Nanobody design against a PD-(D/E)XK nuclease family protein

The surface this nanobody covers is a patch of strands and neighbouring loops on a PD-(D/E)XK nuclease family protein from Methylobacterium oryzae. Every structure and binding effect below, however believable, is computed rather than measured.

Target sequence: MALSGRVRAGGTDRVVQGRVDRLALTVDTVHLADFKTGRPPEPGAPLPEAEAGQIALYARLLAQIYPGRTIRPVLVWTSGPVLRALGPDDVAAALDRIGIEA

Starting nanobody: QVQLQESGGGLVQAGGSLRLSCAASGQNLSDYGFGWFRQAPGKEREFVALILRSVGYIYYADSVQGRFTISRDNAETTVYLQMNSLKPEDTAVYYCAAGYGVVSVNAEYYSYWGQGTQVTVSS

A model of the two together, with the target as the first chain:
Amino acid sequence: MALSGRVRAGGTDRVVQGRVDRLALTVDTVHLADFKTGRPPEPGAPLPEAEAGQIALYARLLAQIYPGRTIRPVLVWTSGPVLRALGPDDVAAALDRIGIEA
Amino acid sequence: QVQLQESGGGLVQAGGSLRLSCAASGQNLSDYGFGWFRQAPGKEREFVALILRSVGYIYYADSVQGRFTISRDNAETTVYLQMNSLKPEDTAVYYCAAGYGVVSVNAEYYSYWGQGTQVTVSS
């Protein structure tokens, strides 16, 4: 599913575009999954920054599209499987690391 | 810190049913993924079932698919394993495990474990 929207970085608006692997909607929730074929993070490791940043951007865009719904992102490494859900603090930290303003 | 306590194990005849419970205590329990693992005498611990409710994901080992059901209560403090059509091969100590924001079939991803509950299925 293609997404497009605007975020603010370094005091300027930027257009962000991307594709979401899986999206499921309920009346109060948006479930967002991004599938990875590479090596999963080791047990206990922090969320990988590139993957976390990408899915956090998509979560930010989906929050703009579906105001009032809770966004629940998950990274899925298919080789495990290993599933890592991102909470609001994870999304905020990932966006901060890539310079996206709150 | 998460603490886990399994209960509901026991002796049951083949074809019977048992329901295991895993009582969880700690903060932010809704952020945790949970798994059930089991270990028979002389064997390695093996994956049984997992649930990551924040994203609605449930997965089962092939050996239990269609017979076992993992679930959580609405308060998110208890994880259940409903075991139907039990076989002698299901005899093991069953362990509940928790990982912050994570589930896997690989036990190493879970940081917290219960003490285990014995399930014995007689023929």

Numbering runs sequentially along each chain, not by an antibody scheme. All changes are in the binder, and each variant is compared with its parent, the best design so far.

1. Would G101D give a better predicted binder? Result: Yes, and it becomes the parent. In CDR3, Asp101 keeps glycine's backbone hydrogen bond to target Ala85 and adds side-chain contact with it. Binder Leu52 gains target Val74 and Leu83, while binder Val55 loses Val74. The added packing may outweigh two new like-charge pairings: Asp101 near target Asp90, and binder Arg53 near target Arg72.

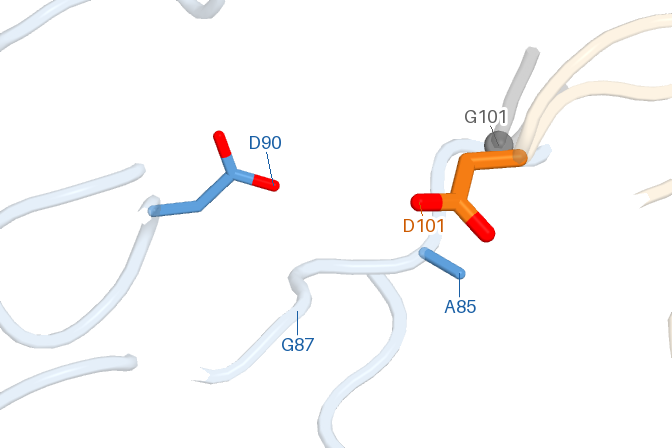
G101D beside target Ala85, Gly87 and Asp90, with the old side chain gray, the new one orange and target residues blue. Dashes in these pictures mark polar contacts in a single prediction; the text goes by what most predictions agree on, which may be fewer bonds.

2. Is Y59E bad news for predicted binding? Result: Yes, it is. In CDR2, Tyr59 rests against target Pro81, which glutamate only grazes. A charged side chain is probably a poor substitute for a ring on this nonpolar surface.

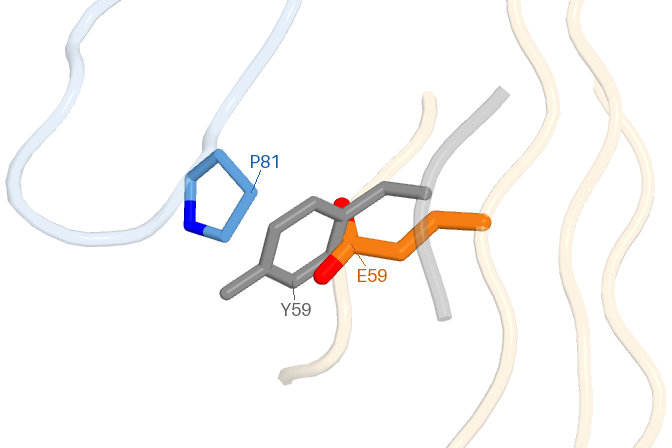
Y59E beside target Pro81.

3. Which way does predicted affinity move with Y57I? Result: Downward. Tyr57 in CDR2 spans target Ala33, Val74 and Leu83. Isoleucine reaches only Leu83, and binder Leu52 loses its own contact with that residue. Greasiness alone seems insufficient here without the breadth of a ring.

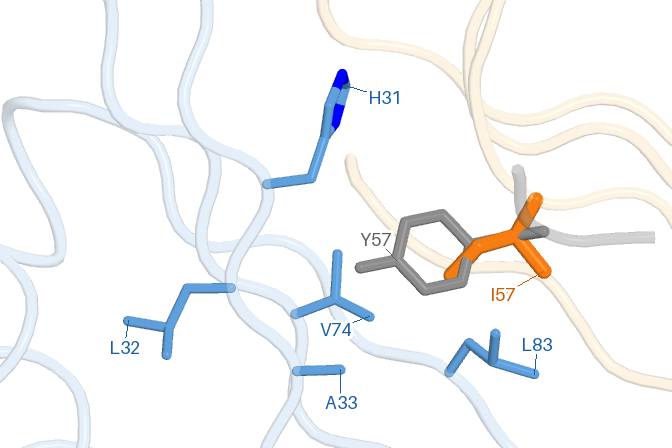
Y57I with target Ala33, Val74 and Leu83.

4. Would ordering R53Y/Y57F/V105P get us a better predicted binder? Result: Yes, and all three changes carry forward. In CDR2, Tyr53 lies against target His31 and Arg72, replacing an arginine that sat near Arg72's like charge. Phe57 keeps tyrosine's contacts. In CDR3, Pro105 touches target Gly80 as well as Pro81, which valine already reached. Relief of repulsion and extra packing are both plausible causes, but neither is isolated.

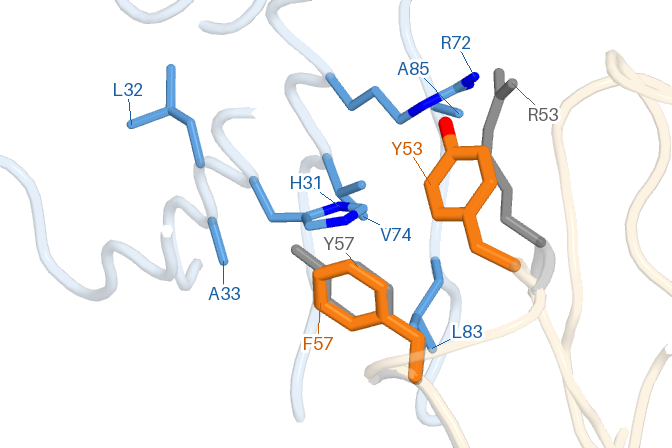
Y57F and R53Y with target His31, Ala33, Arg72, Val74 and Leu83.

5. Does D101L spell trouble for modelled binding? Result: Yes, serious trouble. The parent's Asp101 sits against target Ala85, and with leucine the binder cannot be placed reliably. Removing the charge near target Asp90 might have seemed helpful, so the contacts do not explain this. Leucine may be too bulky or too nonpolar for the spot.

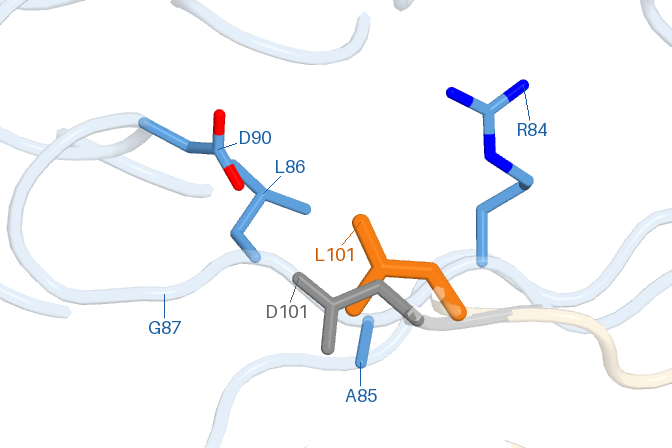
D101L overlaid on the parent's pose, near target Arg84, Ala85 and Asp90.

6. Where does computed affinity go with D101Y/S104Y/Y109D? Result: Steeply downward, with no dependable pose. All three CDR3 positions make hydrogen bonds to the target backbone in the parent: Asp101 to Ala85, Ser104 to Pro81 and Tyr109 to Pro41. Large rings may crowd the first two sites, while aspartate is short and charged for the third. Any of these could be responsible.

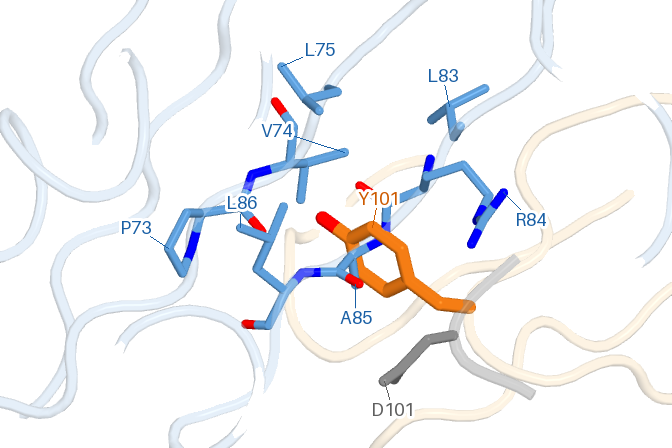
D101Y overlaid on the parent's pose, near target Val74, Leu83 and Ala85.

7. Is L52H/F57M/Y109R expected to bind better than the parent? Result: No, far worse, and its position on the target is uncertain. The parent's Leu52 and Phe57 share target Val74 and Leu83, while Tyr109 covers target Glu42, Pro43 and Val82. Adding polarity to the nonpolar CDR2 cluster and removing two aromatic rings could each contribute.

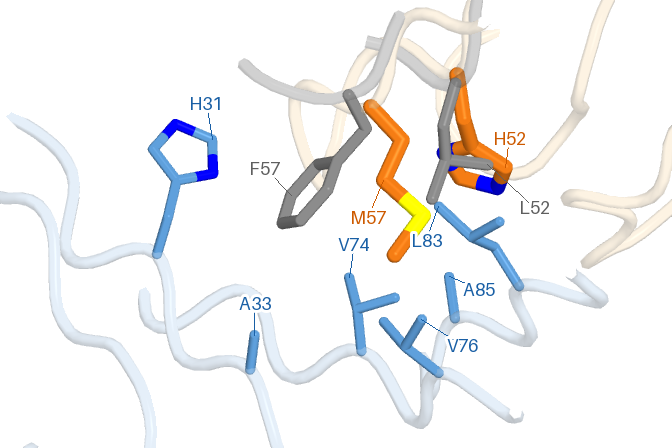
F57M and L52H overlaid on the parent's pose, near target Ala33, Val74 and Leu83.

8. Is Y59L bad news for predicted binding? Result: No, neither good nor bad, so the parent keeps Tyr59. Leucine maintains the contact with target Pro81, and binder Phe57 picks up target His31. Set beside Y59E, this suggests that the position needs nonpolar contact but not necessarily a ring.

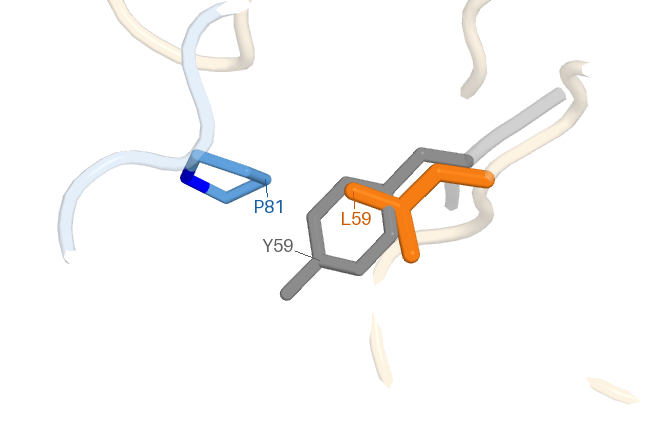
Y59L beside target Pro81.

9. In which direction does Y53I move predicted affinity? Result: Downward. Isoleucine gives up tyrosine's contacts with target His31 and Arg72 and finds no lasting partner. Binder Leu52 and Phe57 both lose target Val74, and Phe57 also loses Ala33, although binder Val55 gains Val74. The ring, well suited to lying against histidine and arginine, may help seat all of CDR2.

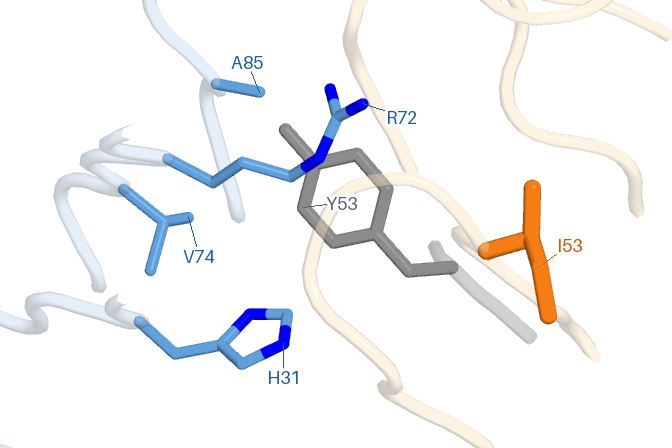
Y53I with target His31, Arg72 and Val74.

10. Would S104H/E108M/Y109V make a stronger binder in the prediction? Result: No, a much weaker one, with no trustworthy placement. The parent's Ser104 and Tyr109 flank target Val82 and hydrogen-bond to the target backbone, while Glu108 touches target Pro43. Histidine may be too large for serine's place, and valine lacks tyrosine's reach and hydroxyl, but the effects cannot be separated.

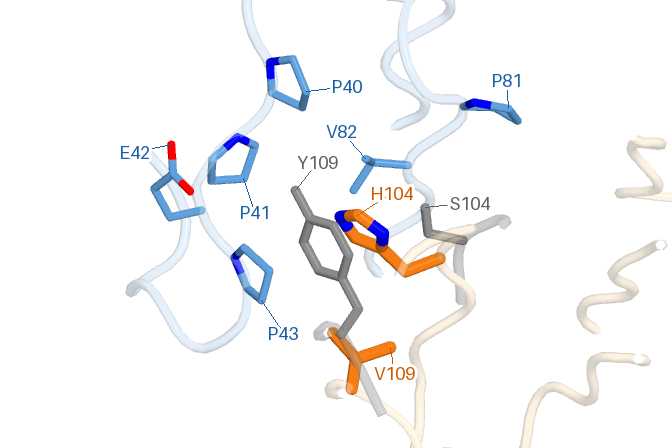
Y109V and S104H with target Pro41, Pro43, Pro81 and Val82.

11. Does Y53D/D101L/S111G harm computed binding? Result: Yes, severely, and no clear binding arrangement emerges. Aspartate could in principle pair with target Arg72, but it removes the ring lying there. Ser111 in CDR3 has no regular target contact to lose. D101L alone already causes a comparable drop, so little can be learned about the other two changes.

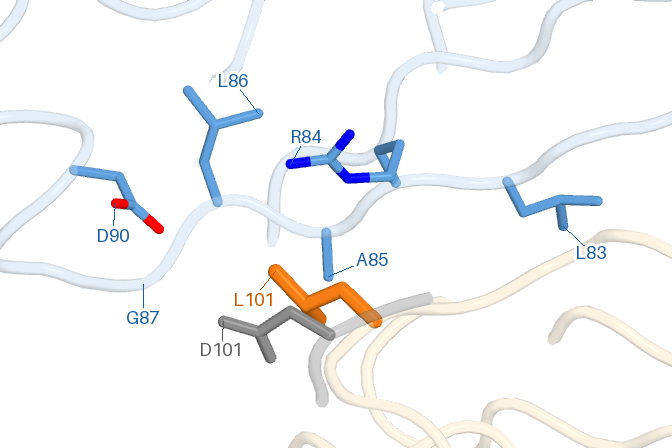
D101L overlaid on the parent's pose, near target Leu83, Ala85 and Asp90.

12. Which way does modelled affinity go with L52V/Y59T/P105V? Result: Far downward, and the pose is unreliable. The parent's Leu52 reaches target Val74, Leu83 and Ala85, while Tyr59 and Pro105 both meet target Pro81. Shorter side chains at 52 and 59 may thin the packing in both places. Valine at 105 holds a pose in earlier designs, so it seems unlikely to be the sole cause.

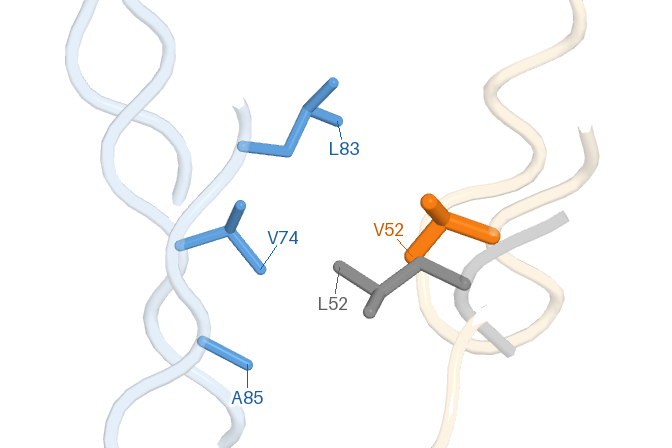
L52V with target Val74, Leu83 and Ala85.

13. Would ordering S104V/P105W/Y109M bring a better predicted binder? Result: No, a far worse one that cannot be positioned with confidence. The variant removes the hydroxyls of both Ser104 and Tyr109, which hydrogen-bond to the target in the parent, and puts a large ring where proline meets target Gly80 and Pro81. Lost bonds, crowding or both may be at work.

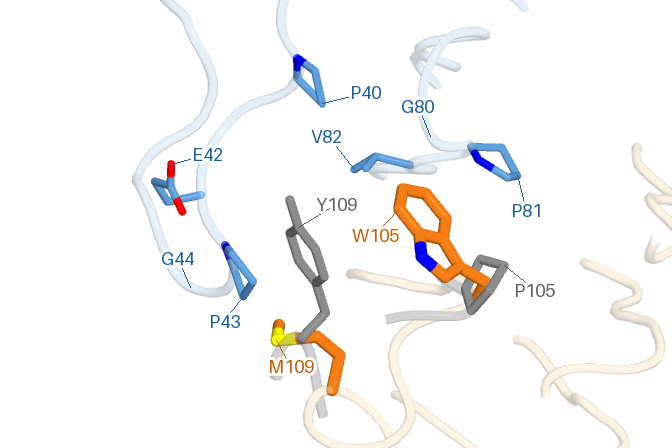
Y109M and P105W with target Pro43, Gly80, Pro81 and Val82.

14. Is L52H/Y59T/D101E bad news for expected binding? Result: Yes, very bad, leaving the pose unresolved. Histidine brings polarity to Leu52's nonpolar site, threonine offers target Pro81 less surface than tyrosine, and glutamate extends the negative side chain near target Asp90. None is tested alone, so the blame stays unassigned.

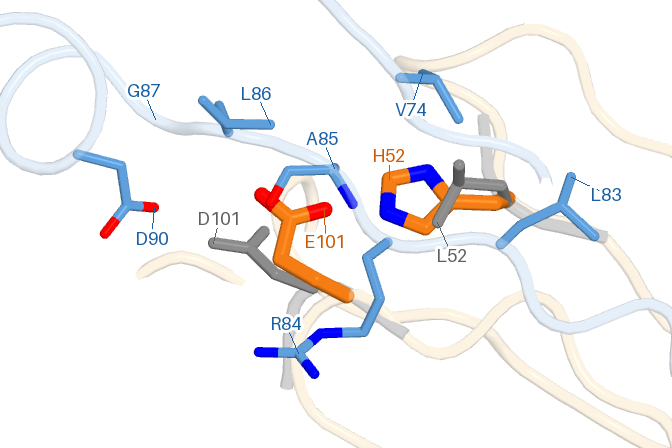
D101E and L52H overlaid on the parent's pose, near target Val74, Ala85 and Asp90.

15. Where does predicted affinity move with L52F/F57Y/E108G? Result: Upward, and this variant becomes the parent. Phe52 keeps target Leu83 and Ala85 but gives up Val74, which the restored Tyr57 still covers along with Ala33 and Leu83. Gly108 hardly reaches target Pro43, glutamate's former partner. Meanwhile, binder Asp31 in CDR1 forms a salt bridge with target Arg72. That pairing may drive the gain, but no single change can be credited.

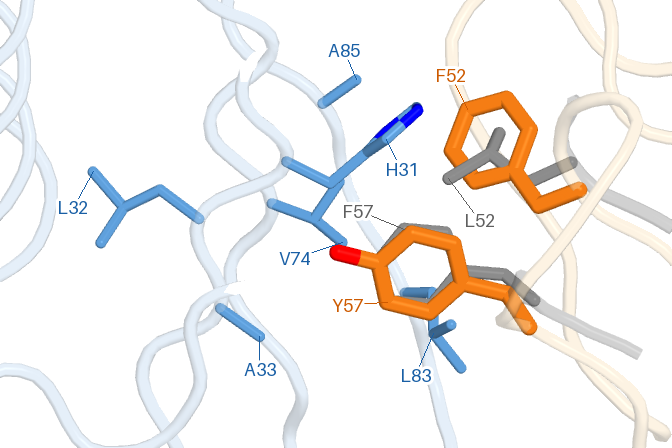
F57Y and L52F with target Ala33, Val74, Leu83 and Ala85.

16. Would D101L give a better predicted binder on this new parent? Result: No, a far worse one. Asp101 still lies against target Ala85, and replacing it again leaves no credible pose. The repeat suggests that the preference for aspartate over leucine is not peculiar to one parent.

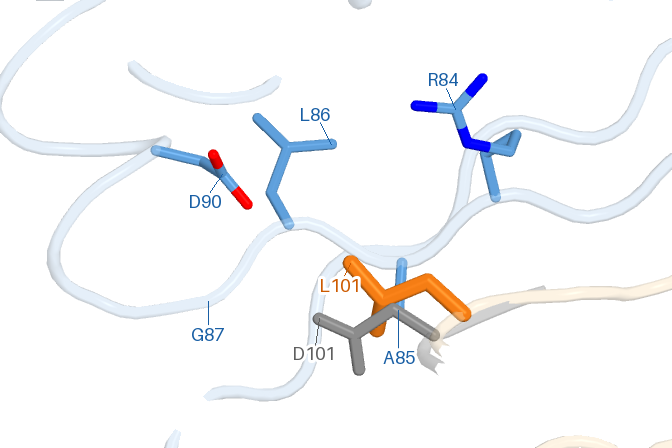
D101L overlaid on the parent's pose, near target Arg84, Ala85 and Asp90.

17. Does N28T/L29F/D101L hurt modelled binding? Result: Yes, it does, and the pose shifts. The two CDR1 positions have no persistent target contact before or after. Leu101 touches target Leu83 and Ala85 but lacks the backbone hydrogen bond. Binder Tyr53 loses target His31 and Arg72, and Phe52 loses Ala85. Binder Ser54 now meets His31, and Val55 touches and hydrogen-bonds to target Arg22, apparently without making up the difference.

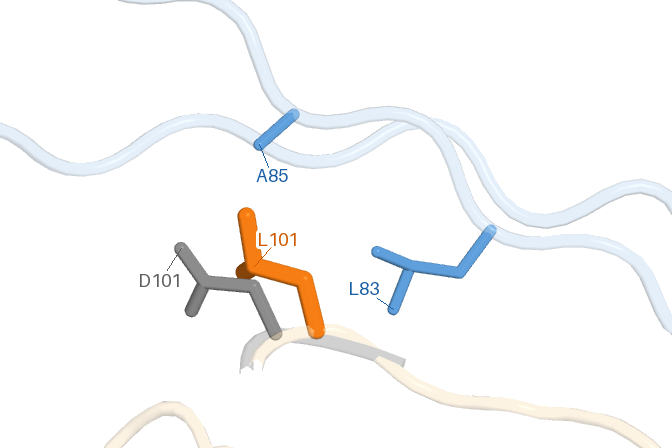
D101L near target Leu83 and Ala85, with the parent overlaid on the new pose.

18. Which direction does computed affinity take with N28T alone? Result: Downward. Neither asparagine nor threonine holds a target contact, yet binder Tyr53 loses target His31 and Arg72, and binder Tyr57 loses target Ala33. CDR1 may help position CDR2, though the contacts do not show how.

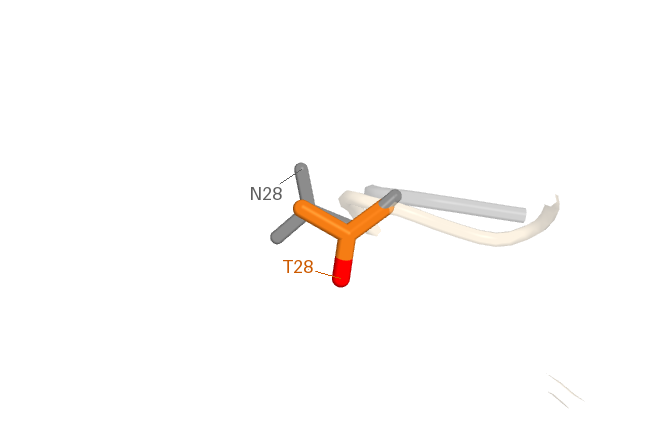
N28T, with no target residue close enough to draw.

The best design overall is variant 15, which carries L52F/R53Y/G101D/V105P/E108G relative to the start. It is predicted to bind far better than the starting nanobody, with moderate confidence in the modelled interface.

Final nanobody: QVQLQESGGGLVQAGGSLRLSCAASGQNLSDYGFGWFRQAPGKEREFVALIFYSVGYIYYADSVQGRFTISRDNAETTVYLQMNSLKPEDTAVYYCAAGYDVVSPNAGYYSYWGQGTQVTVSS

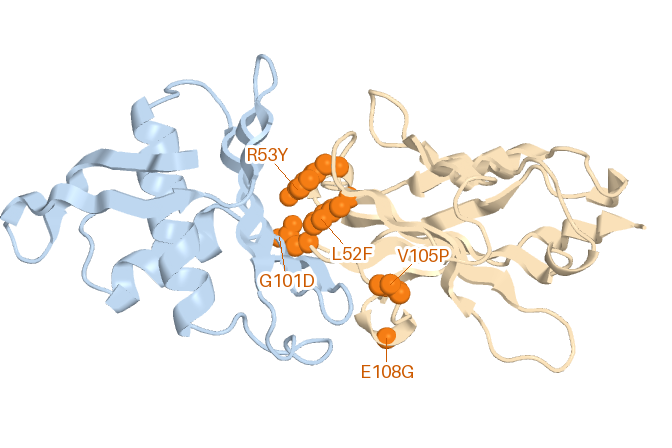
The final complex, with the target pale blue, the binder pale orange and side chains that differ from the start as orange spheres.

On this target, the predictions favor a CDR3 that runs along the strand from Val82 to Ala85, making backbone hydrogen bonds through binder Val103 and Asp101. Aspartate is the preferred residue tried at 101, despite nearby target Asp90. Binder Ser104 and Tyr109 supply hydrogen bonds to the target loops, and Pro105 fits against target Gly80 and Pro81. The case for keeping these three rests on combined changes only.

In CDR2, the predictions favor tyrosine at 53 against target His31 and Arg72, with binder Asp31 close enough to pair with that arginine. They also favor an aromatic ring at 57 over target Ala33, Val74 and Leu83, leucine or phenylalanine at 52, and tyrosine or leucine at 59 against target Pro81. They disfavor isoleucine at 53 or 57, glutamate at 59, leucine at 101 and threonine at 28, even though that last position lies outside the interface.